Q: The target is a thioredoxin domain-containing protein from Lactobacillus: MKVIKKEEKTTLDNAILYFNDAGCSLCYTENQAVERLDSEFGNIIPIYKVDANENFDLAKKYQVYSAPSVVLIKNGNKVDQFSKHLDFDQMKIVFNYYFGGLKNDR

The starting design is a 77-residue minibinder: NERKRLMKSDPEYAREFEKYYNEMVDELIDGSPAGEAAAAESAANGGAAYRKLRKEWRKKFYDPIHEDFLEKWRKRN

The predicted pose of the binder on its target:
């Protein structure tokens, strides 16, 4: 899984940002679900793990106020956000809605 | 397509999918800022805001949820 760092702003075209926090006990179990999503779909669009404490500008830009949070970016724009833990199945369902059209051979 | 055929021809499939869909769509709504806002407004309008959001989310998520369910169903057989 890719790790986004620093102040990289709006260079993201199609992406999923997984905001976490090192002190987040629930993020420990969520990382496994996100890694599984990345193994299946990371070659279609990038999936980034974002430390919310090291990326304040990015969290502010996407209005992320808590961890874990998942932000979906399509064509350079935030199209959805989930501020509760998503399991793998939930993330896959959301991914297929927003990005399923990028899987031309499915 | 296979999803449409199974919904019509296999009552167990249809019943299990309906349960899966209802649970999953409500969980996704509850996890979103839009769902939190609709739940807060529903106290003032008897649940109307949530029901409206649920109809909108059906347009978004019915097909992806169904595809996920079908994948799991295939693994059972």
């Amino acid at each position: 899984m890719k790790v986004i760092k620093k102040e990289e702003k709006t260079t993201l075209d199609n992406a999923i940002l997984y905001f976490n926090d090192a002190g987040c006990s629930l993020c420990y179990t969520e990382n496994q679900a996100v890694e599984r999503l990345d193994s299946e779909f990371g070659n279609i669009i990038p999936i980034y793990k974002v430390d919310a404490n090291e990326n304040f500008d990015l969290a502010k830009k996407y209005q992320v106020y808590s961890a874990p949070s998942v932000v979906l970016i399509k064509n350079g724009n935030k199209v959805d956000q989930f501020s509760k833990h998503l399991d793998f199945d939930q993330m896959k369902i959301v991914f297929n809605y927003y990005f399923g059209g990028l899987k031309n051979d499915r | 397509n296979e999803r449409k055929r199974l919904m019509k021809s296999d009552p167990e499939y249809a019943r299990e999918f309906e349960k899966y869909y209802n649970e999953m769509v409500d969980e996704l709504i509850d996890g979103s800022p839009a769902g939190e806002a609709a739940a807060a407004e529903s106290a003032a309008n008897g649940g109307a805001a949530y029901r409206k959001l649920r109809k909108e989310w059906r347009k978004k998520f019915y097909d992806p949820i169904h595809e996920d369910f079908l994948e799991k169903w295939r693994k059972r057989n």

Where do they meet?

A: On the target, the site spans a strand (D80 to F82), a loop (S83, K84) and a helical face running from D89 through Y98. Binder helix 2 and the start of helix 3 lie against the strand, the loop and Q90, while helix 4 covers I93, V94 and Y97 and reaches the charged residues around them. All structures and outcomes here come from computation, not experiment.

Q: Is binding lost when the binder takes W57R, F61I and D68W together?

A: Yes, predicted binding falls sharply, and no reliable complex emerges. In the parent, these helix 4 residues touch target F82, V94 with Y97, and I93, respectively. Losing aromatic packing or crowding position 68 could be responsible, but the swaps cannot be separated.

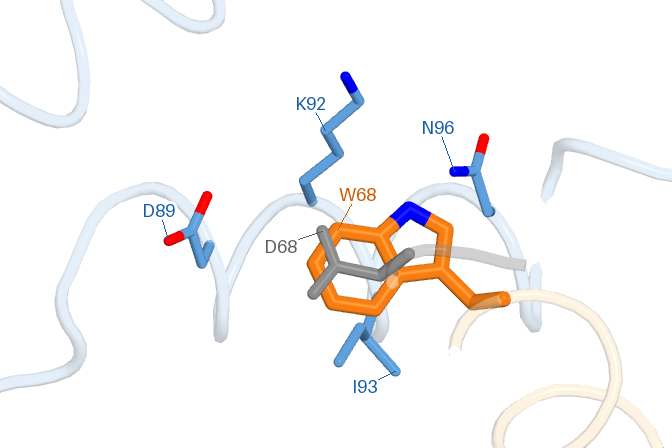
D68W beside target D89, K92, I93 and N96, with the old side chain gray, the new one orange and target residues blue. The close-ups each come from a single predicted structure, whose polar contacts are dashed; a bond that most other predictions lack is treated as absent in the text.

Q: Is the A37E variant worth synthesizing for tighter binding?

A: Likely yes, as it is predicted to bind better. Neither side chain at this helix 3 position keeps contact with the target, but binder G31 gains a backbone hydrogen bond to target K84, so the effect may be indirect. This variant becomes the parent.

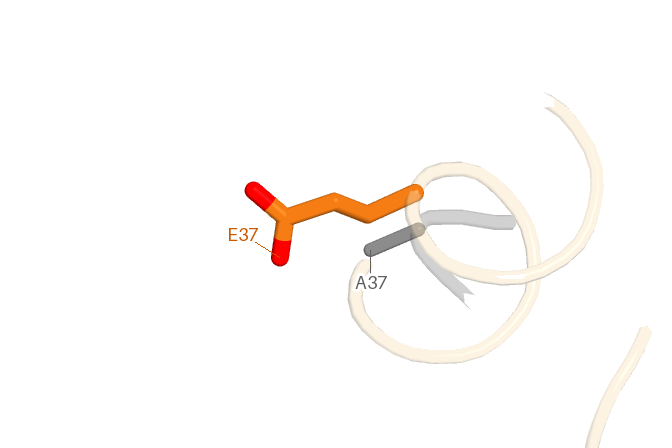
A37E, with no target residue near enough to draw.

Q: How does G31N fare against the parent?

A: It fares worse in the prediction. G31, ending helix 2, bonds backbone to backbone with target S83 and K84. Asparagine keeps the S83 bond and leans on K84 and L86, but loses the K84 bond. Glycine's lack of a side chain may suit this close approach.

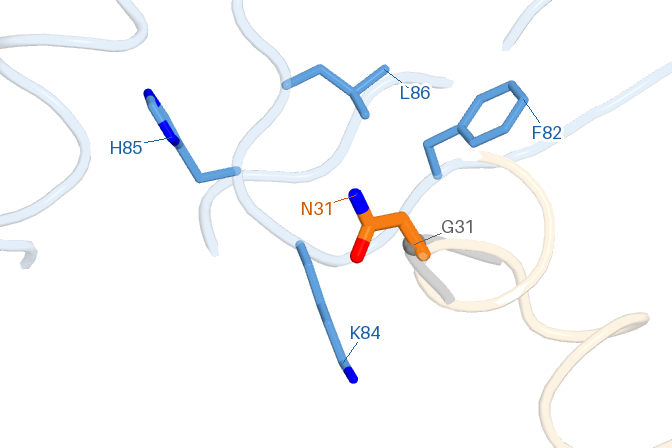
G31N beside target F82, K84, H85 and L86.

Q: Does D68V damage the interface?

A: No, binding likely holds. Valine removes a negative charge near target D89 and packs against D89, K92 and I93. However, binder L28 loses target V94 and G31 loses its K84 bond, perhaps offsetting the benefit. The parent stays.

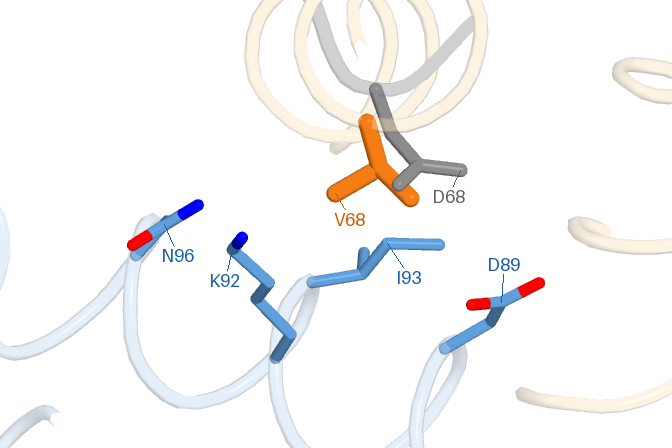
D68V beside target D89, K92, I93 and N96.

Q: Does D30E raise, lower or preserve binding?

A: It is predicted to preserve it. Either acid at this helix 2 position only grazes target K84, so the extra length changes little, and D30 is retained.

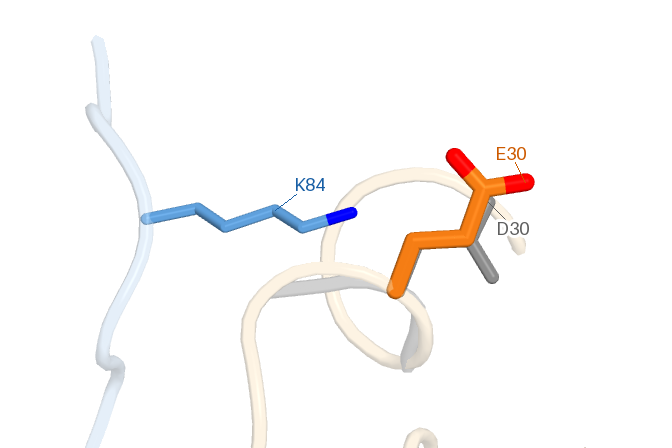
D30E beside target K84.

Q: Is I65K likely to hurt the interaction?

A: Yes, it likely hurts badly. I65 in helix 4 rests on target I93, whereas lysine finds no lasting contact. Binder P64 also loses I93 and Y97, and helix 2 picks up D89 and L86. A charge at this hydrophobic spot probably displaces the binder.

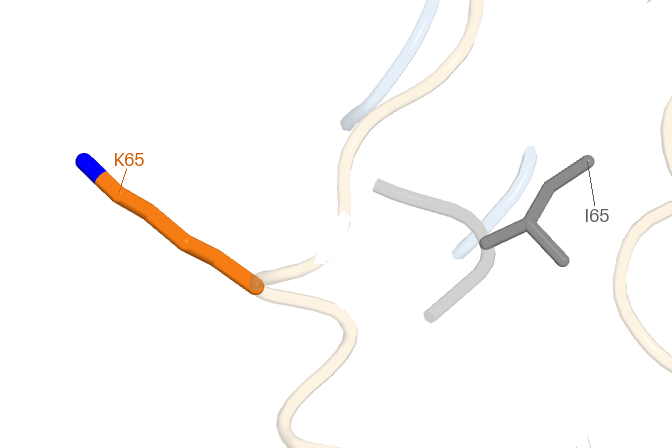
I65K, with the old binder laid onto the new pose and no target residue near enough to draw.

Q: Is binding lost with K72E?

A: Yes, modelled binding declines. K72 in helix 4 forms a salt bridge with target D89, which glutamate, sharing D89's charge, cannot replace. A new bridge from binder D30 to target K84 apparently fails to compensate.

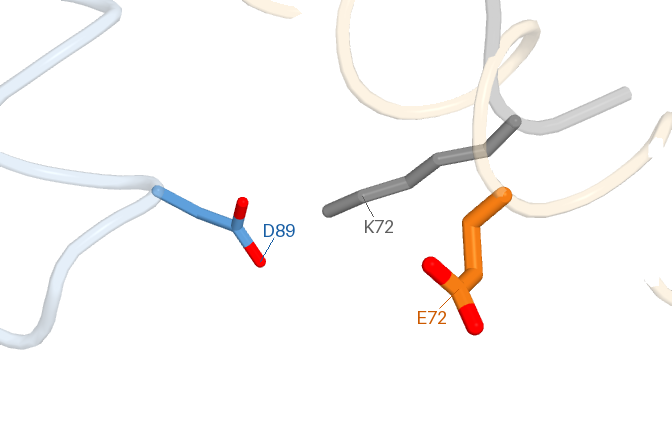
K72E beside target D89.

Q: Is a variant with P33A, A39R, P64A and D68V worth making?

A: Likely yes, since predicted binding improves. Unlike proline, alanine has a backbone NH, and A33 at the start of helix 3 gains a backbone hydrogen bond with target Q81. A64 keeps the packing on I93 and Y97 and may steady helix 4. V68 packs as it did alone, when it made no difference, and R39 stays clear of the target. No single swap can be credited, and all four enter the parent.

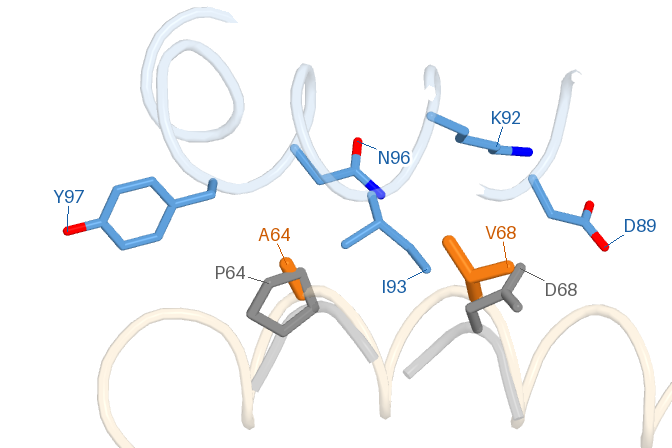
D68V and P64A beside target D89, K92, I93, N96 and Y97.

Q: How does the combination of E36D, E67Q and E71D compare?

A: About equally, by prediction. The shorter acids give up E36's hydrogen bond to target S83 and E71's salt bridge with K92, while position 67 has no stable contact before or after. Those polar links seem dispensable, though the parent stays.

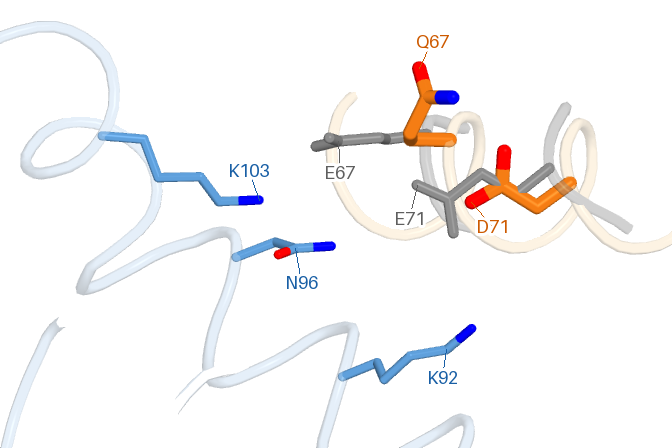
E71D and E67Q beside target K92, N96 and K103.

Q: Do L28E, D30E and K60E damage the interface?

A: Yes, binding likely suffers severely. L28 in helix 2 packs against target F82 and Q90, but glutamate touches only hydrophobic V94. In helix 4, reversing K60's charge removes its bridge to D80 and hydrogen bond to Y98, although E60 bonds to Y97. E30 still pairs with K84, making the other swaps the likelier causes.

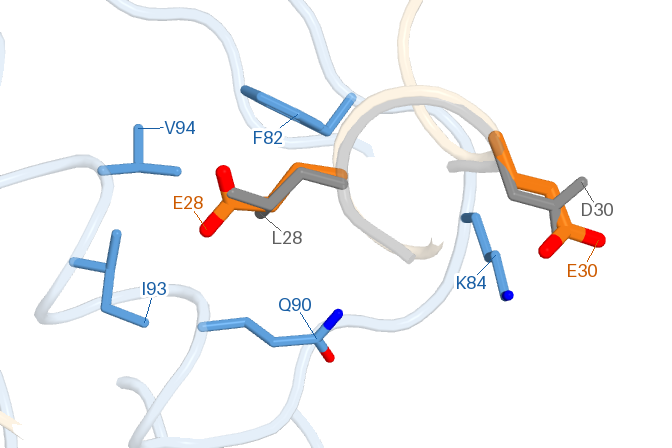
L28E and D30E beside target F82, K84, Q90, I93 and V94.

Q: Do A33N, E36D, K60M and E71R raise, lower or preserve binding?

A: They preserve it in the model. N33 adds hydrogen bonds to target Q81 and S83, while D36 loses S83. M60 keeps only the packing on Y97, and R71 puts a positive charge beside K92. Gains may balance losses, and none of these swaps carries forward.

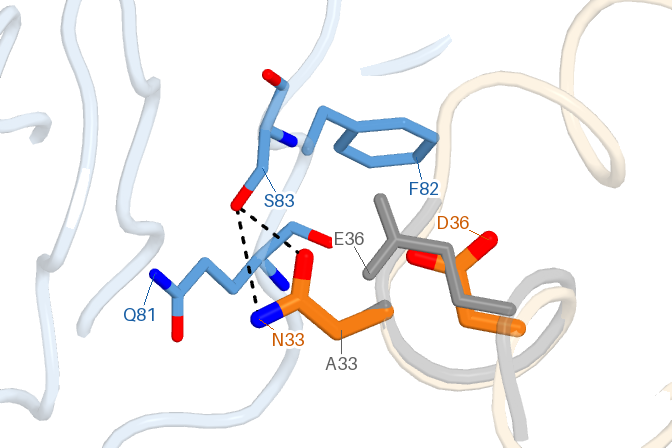
A33N and E36D beside target Q81, F82 and S83.

Q: Is F61L likely to hurt?

A: No, the interaction probably stays the same. F61 touches target I93, V94 and Y97, and leucine keeps only Y97. A smaller hydrophobic side chain seems sufficient here, but the parent keeps F61.

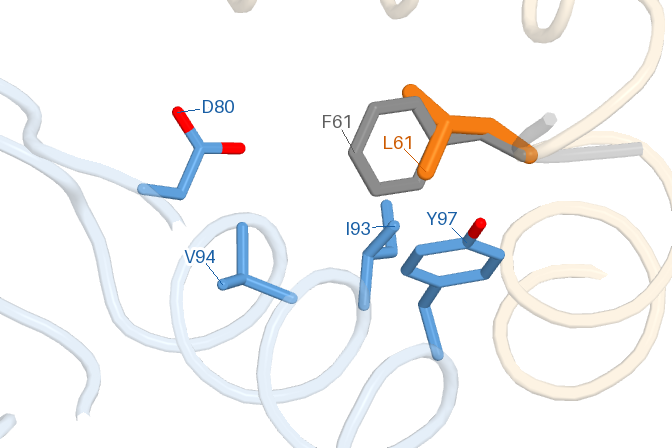
F61L beside target D80, I93, V94 and Y97.

Q: Is binding lost with L28T, W57H, A64K and V68H?

A: Yes, the predicted loss is large, with no dependable docking. The original residues pack against target F82, I93, Y97 and their neighbours. Every replacement is more polar, which probably suits this hydrophobic surface poorly, though individual effects are unknown.

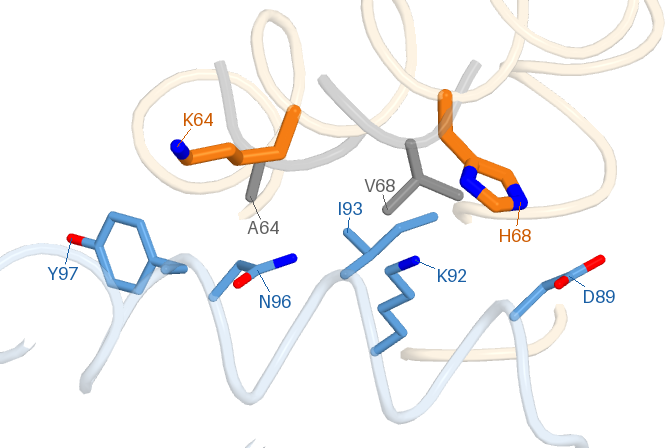
V68H and A64K beside target D89, K92, I93, N96 and Y97.

Q: Is a variant with M24W, E27S, A33P and E36H worth synthesizing?

A: No, it probably binds far worse. In helix 2, W24 keeps methionine's contacts with target Q90 and I93 and adds D89, while S27 keeps a hydrogen bond to Q90 and adds K84. But proline removes the backbone bond to Q81, H36 loses S83, and binder L28 and F61 lose Q90 and V94, respectively. The bulky tryptophan may disturb the neighbouring packing.

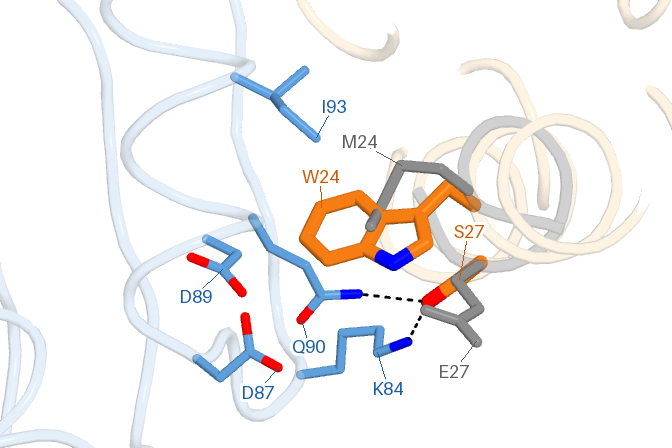
M24W and E27S beside target K84, D87, D89, Q90 and I93.

Q: How does a variant with N1S, R3G and I29V fare?

A: It fares better in the prediction and becomes the parent. Positions 1 and 3, at the binder's N-terminus, and 29, in helix 2, make no lasting target contact before or after, so the contacts leave this gain unexplained.

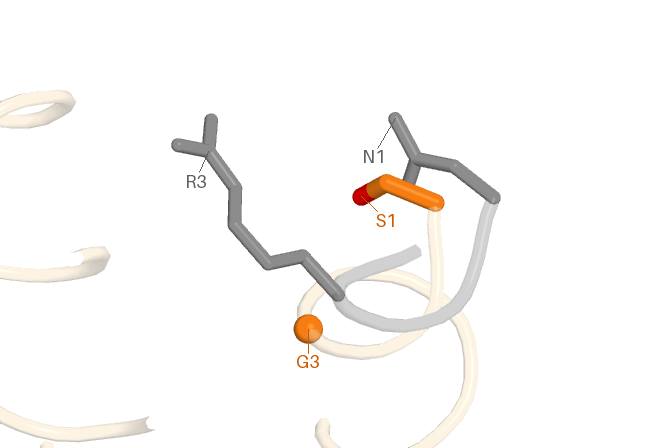
N1S and R3G, with no target residue near enough to draw.

Q: Do L28V, F61M, E67Q and K72L damage the interface?

A: Yes, binding likely suffers greatly. V28 keeps target F82 but trades Q90 for V94, and M61 keeps Y97 but trades V94 for I93. Salt bridges from E67 to target K103 and from K72 to D89 disappear, as does the bridge from unchanged K60 to D80. The damage may be cumulative.

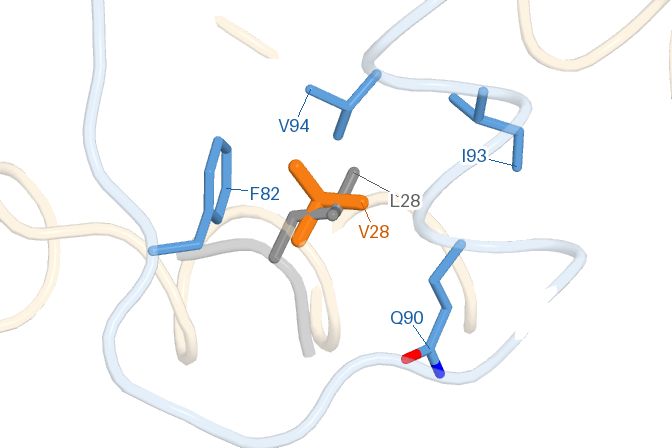
L28V beside target F82, Q90, I93 and V94.

Q: Do E27P, L28F, A64G and V68L raise, lower or preserve binding?

A: They lower predicted binding steeply. P27 loses the hydrogen bond to target Q90, and F28 leaves F82 while reaching L86, I93 and V94. G64 loses Y97 and only brushes I93, and L68 loses K92. Proline and glycine also tend to destabilize helices, which may contribute.

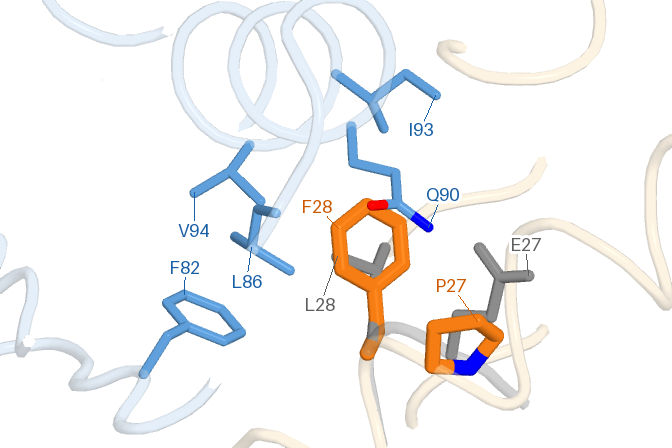
L28F and E27P beside target F82, L86, Q90, I93 and V94.

Q: Are E27F, D30A, K60V and K72A likely to hurt?

A: Yes, they likely do. The hydrogen bonds to target Q90 and Y98 go, along with the salt bridges to K84, D80 and D89. F27 packs against L86 and Q90, and V60 stays on Y97, but this nonpolar contact apparently cannot replace the polar pairing.

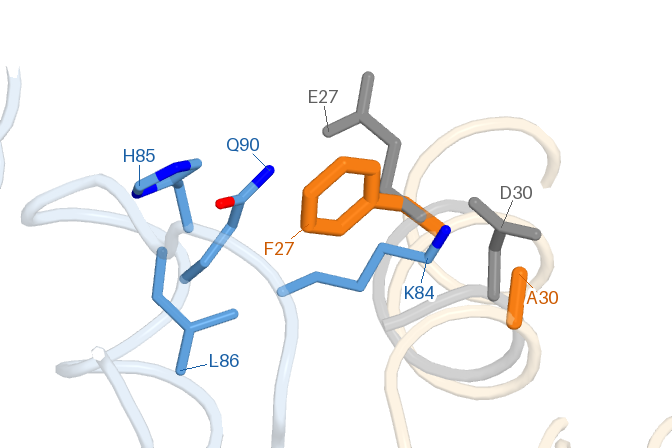
E27F and D30A beside target K84, H85, L86 and Q90.

Q: Is binding lost with N45D?

A: No, predicted binding is preserved. This helix 3 position stays off the target with either side chain, and the parent is unchanged.

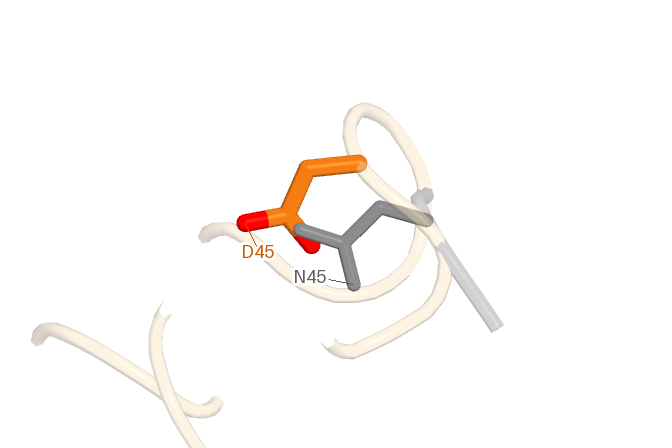
N45D, with no target residue near enough to draw.

Q: Which design comes out best overall?

A: The one carrying N1S, R3G, I29V, P33A, A37E, A39R, P64A and D68V. It is predicted to bind far better than the start, with a confidently modelled interface.

Its sequence is: SEGKRLMKSDPEYAREFEKYYNEMVDELVDGSAAGEEARAESAANGGAAYRKLRKEWRKKFYDAIHEVFLEKWRKRN

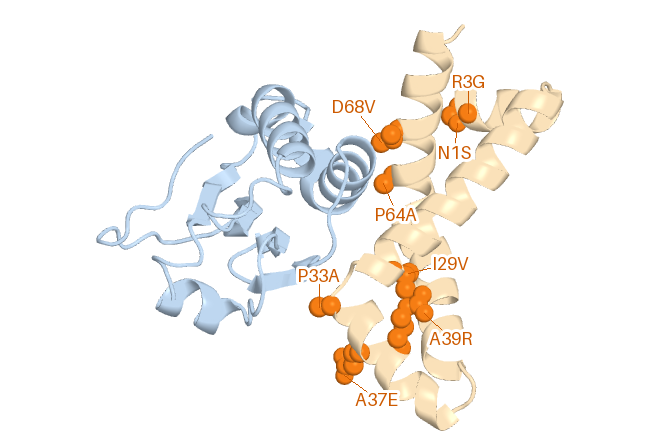
The whole final complex, with the target pale blue, the binder pale orange and side chains that differ from the start as orange spheres.

Q: What does this target want from a binder?

A: The predictions favor hydrophobic cover over target F82, I93, V94 and Y97, supplied by binder M24, L28, W57, F61, A64, I65 and V68. Position 61 also accepts leucine. Along the target's strand and loop, they favor backbone hydrogen bonding, with glycine at binder position 31 and a residue with a free NH, such as alanine or asparagine, at 33.

Around that core, they favor lysine at 72 facing target D89. Binder E27, D30 and K60 pair with Q90, K84 and D80, though their individual value is less certain, and E36 and E71 appear replaceable. Positions away from the interface can matter too, as A37E suggests.

The predictions argue against lysine at 65, an acid at 72 and asparagine at 31. On the weaker evidence of combined swaps, they also discourage polar or oversized residues in the core, proline or glycine within the contacting helices at 27 and 64, and stripping the rim of its charge pairs.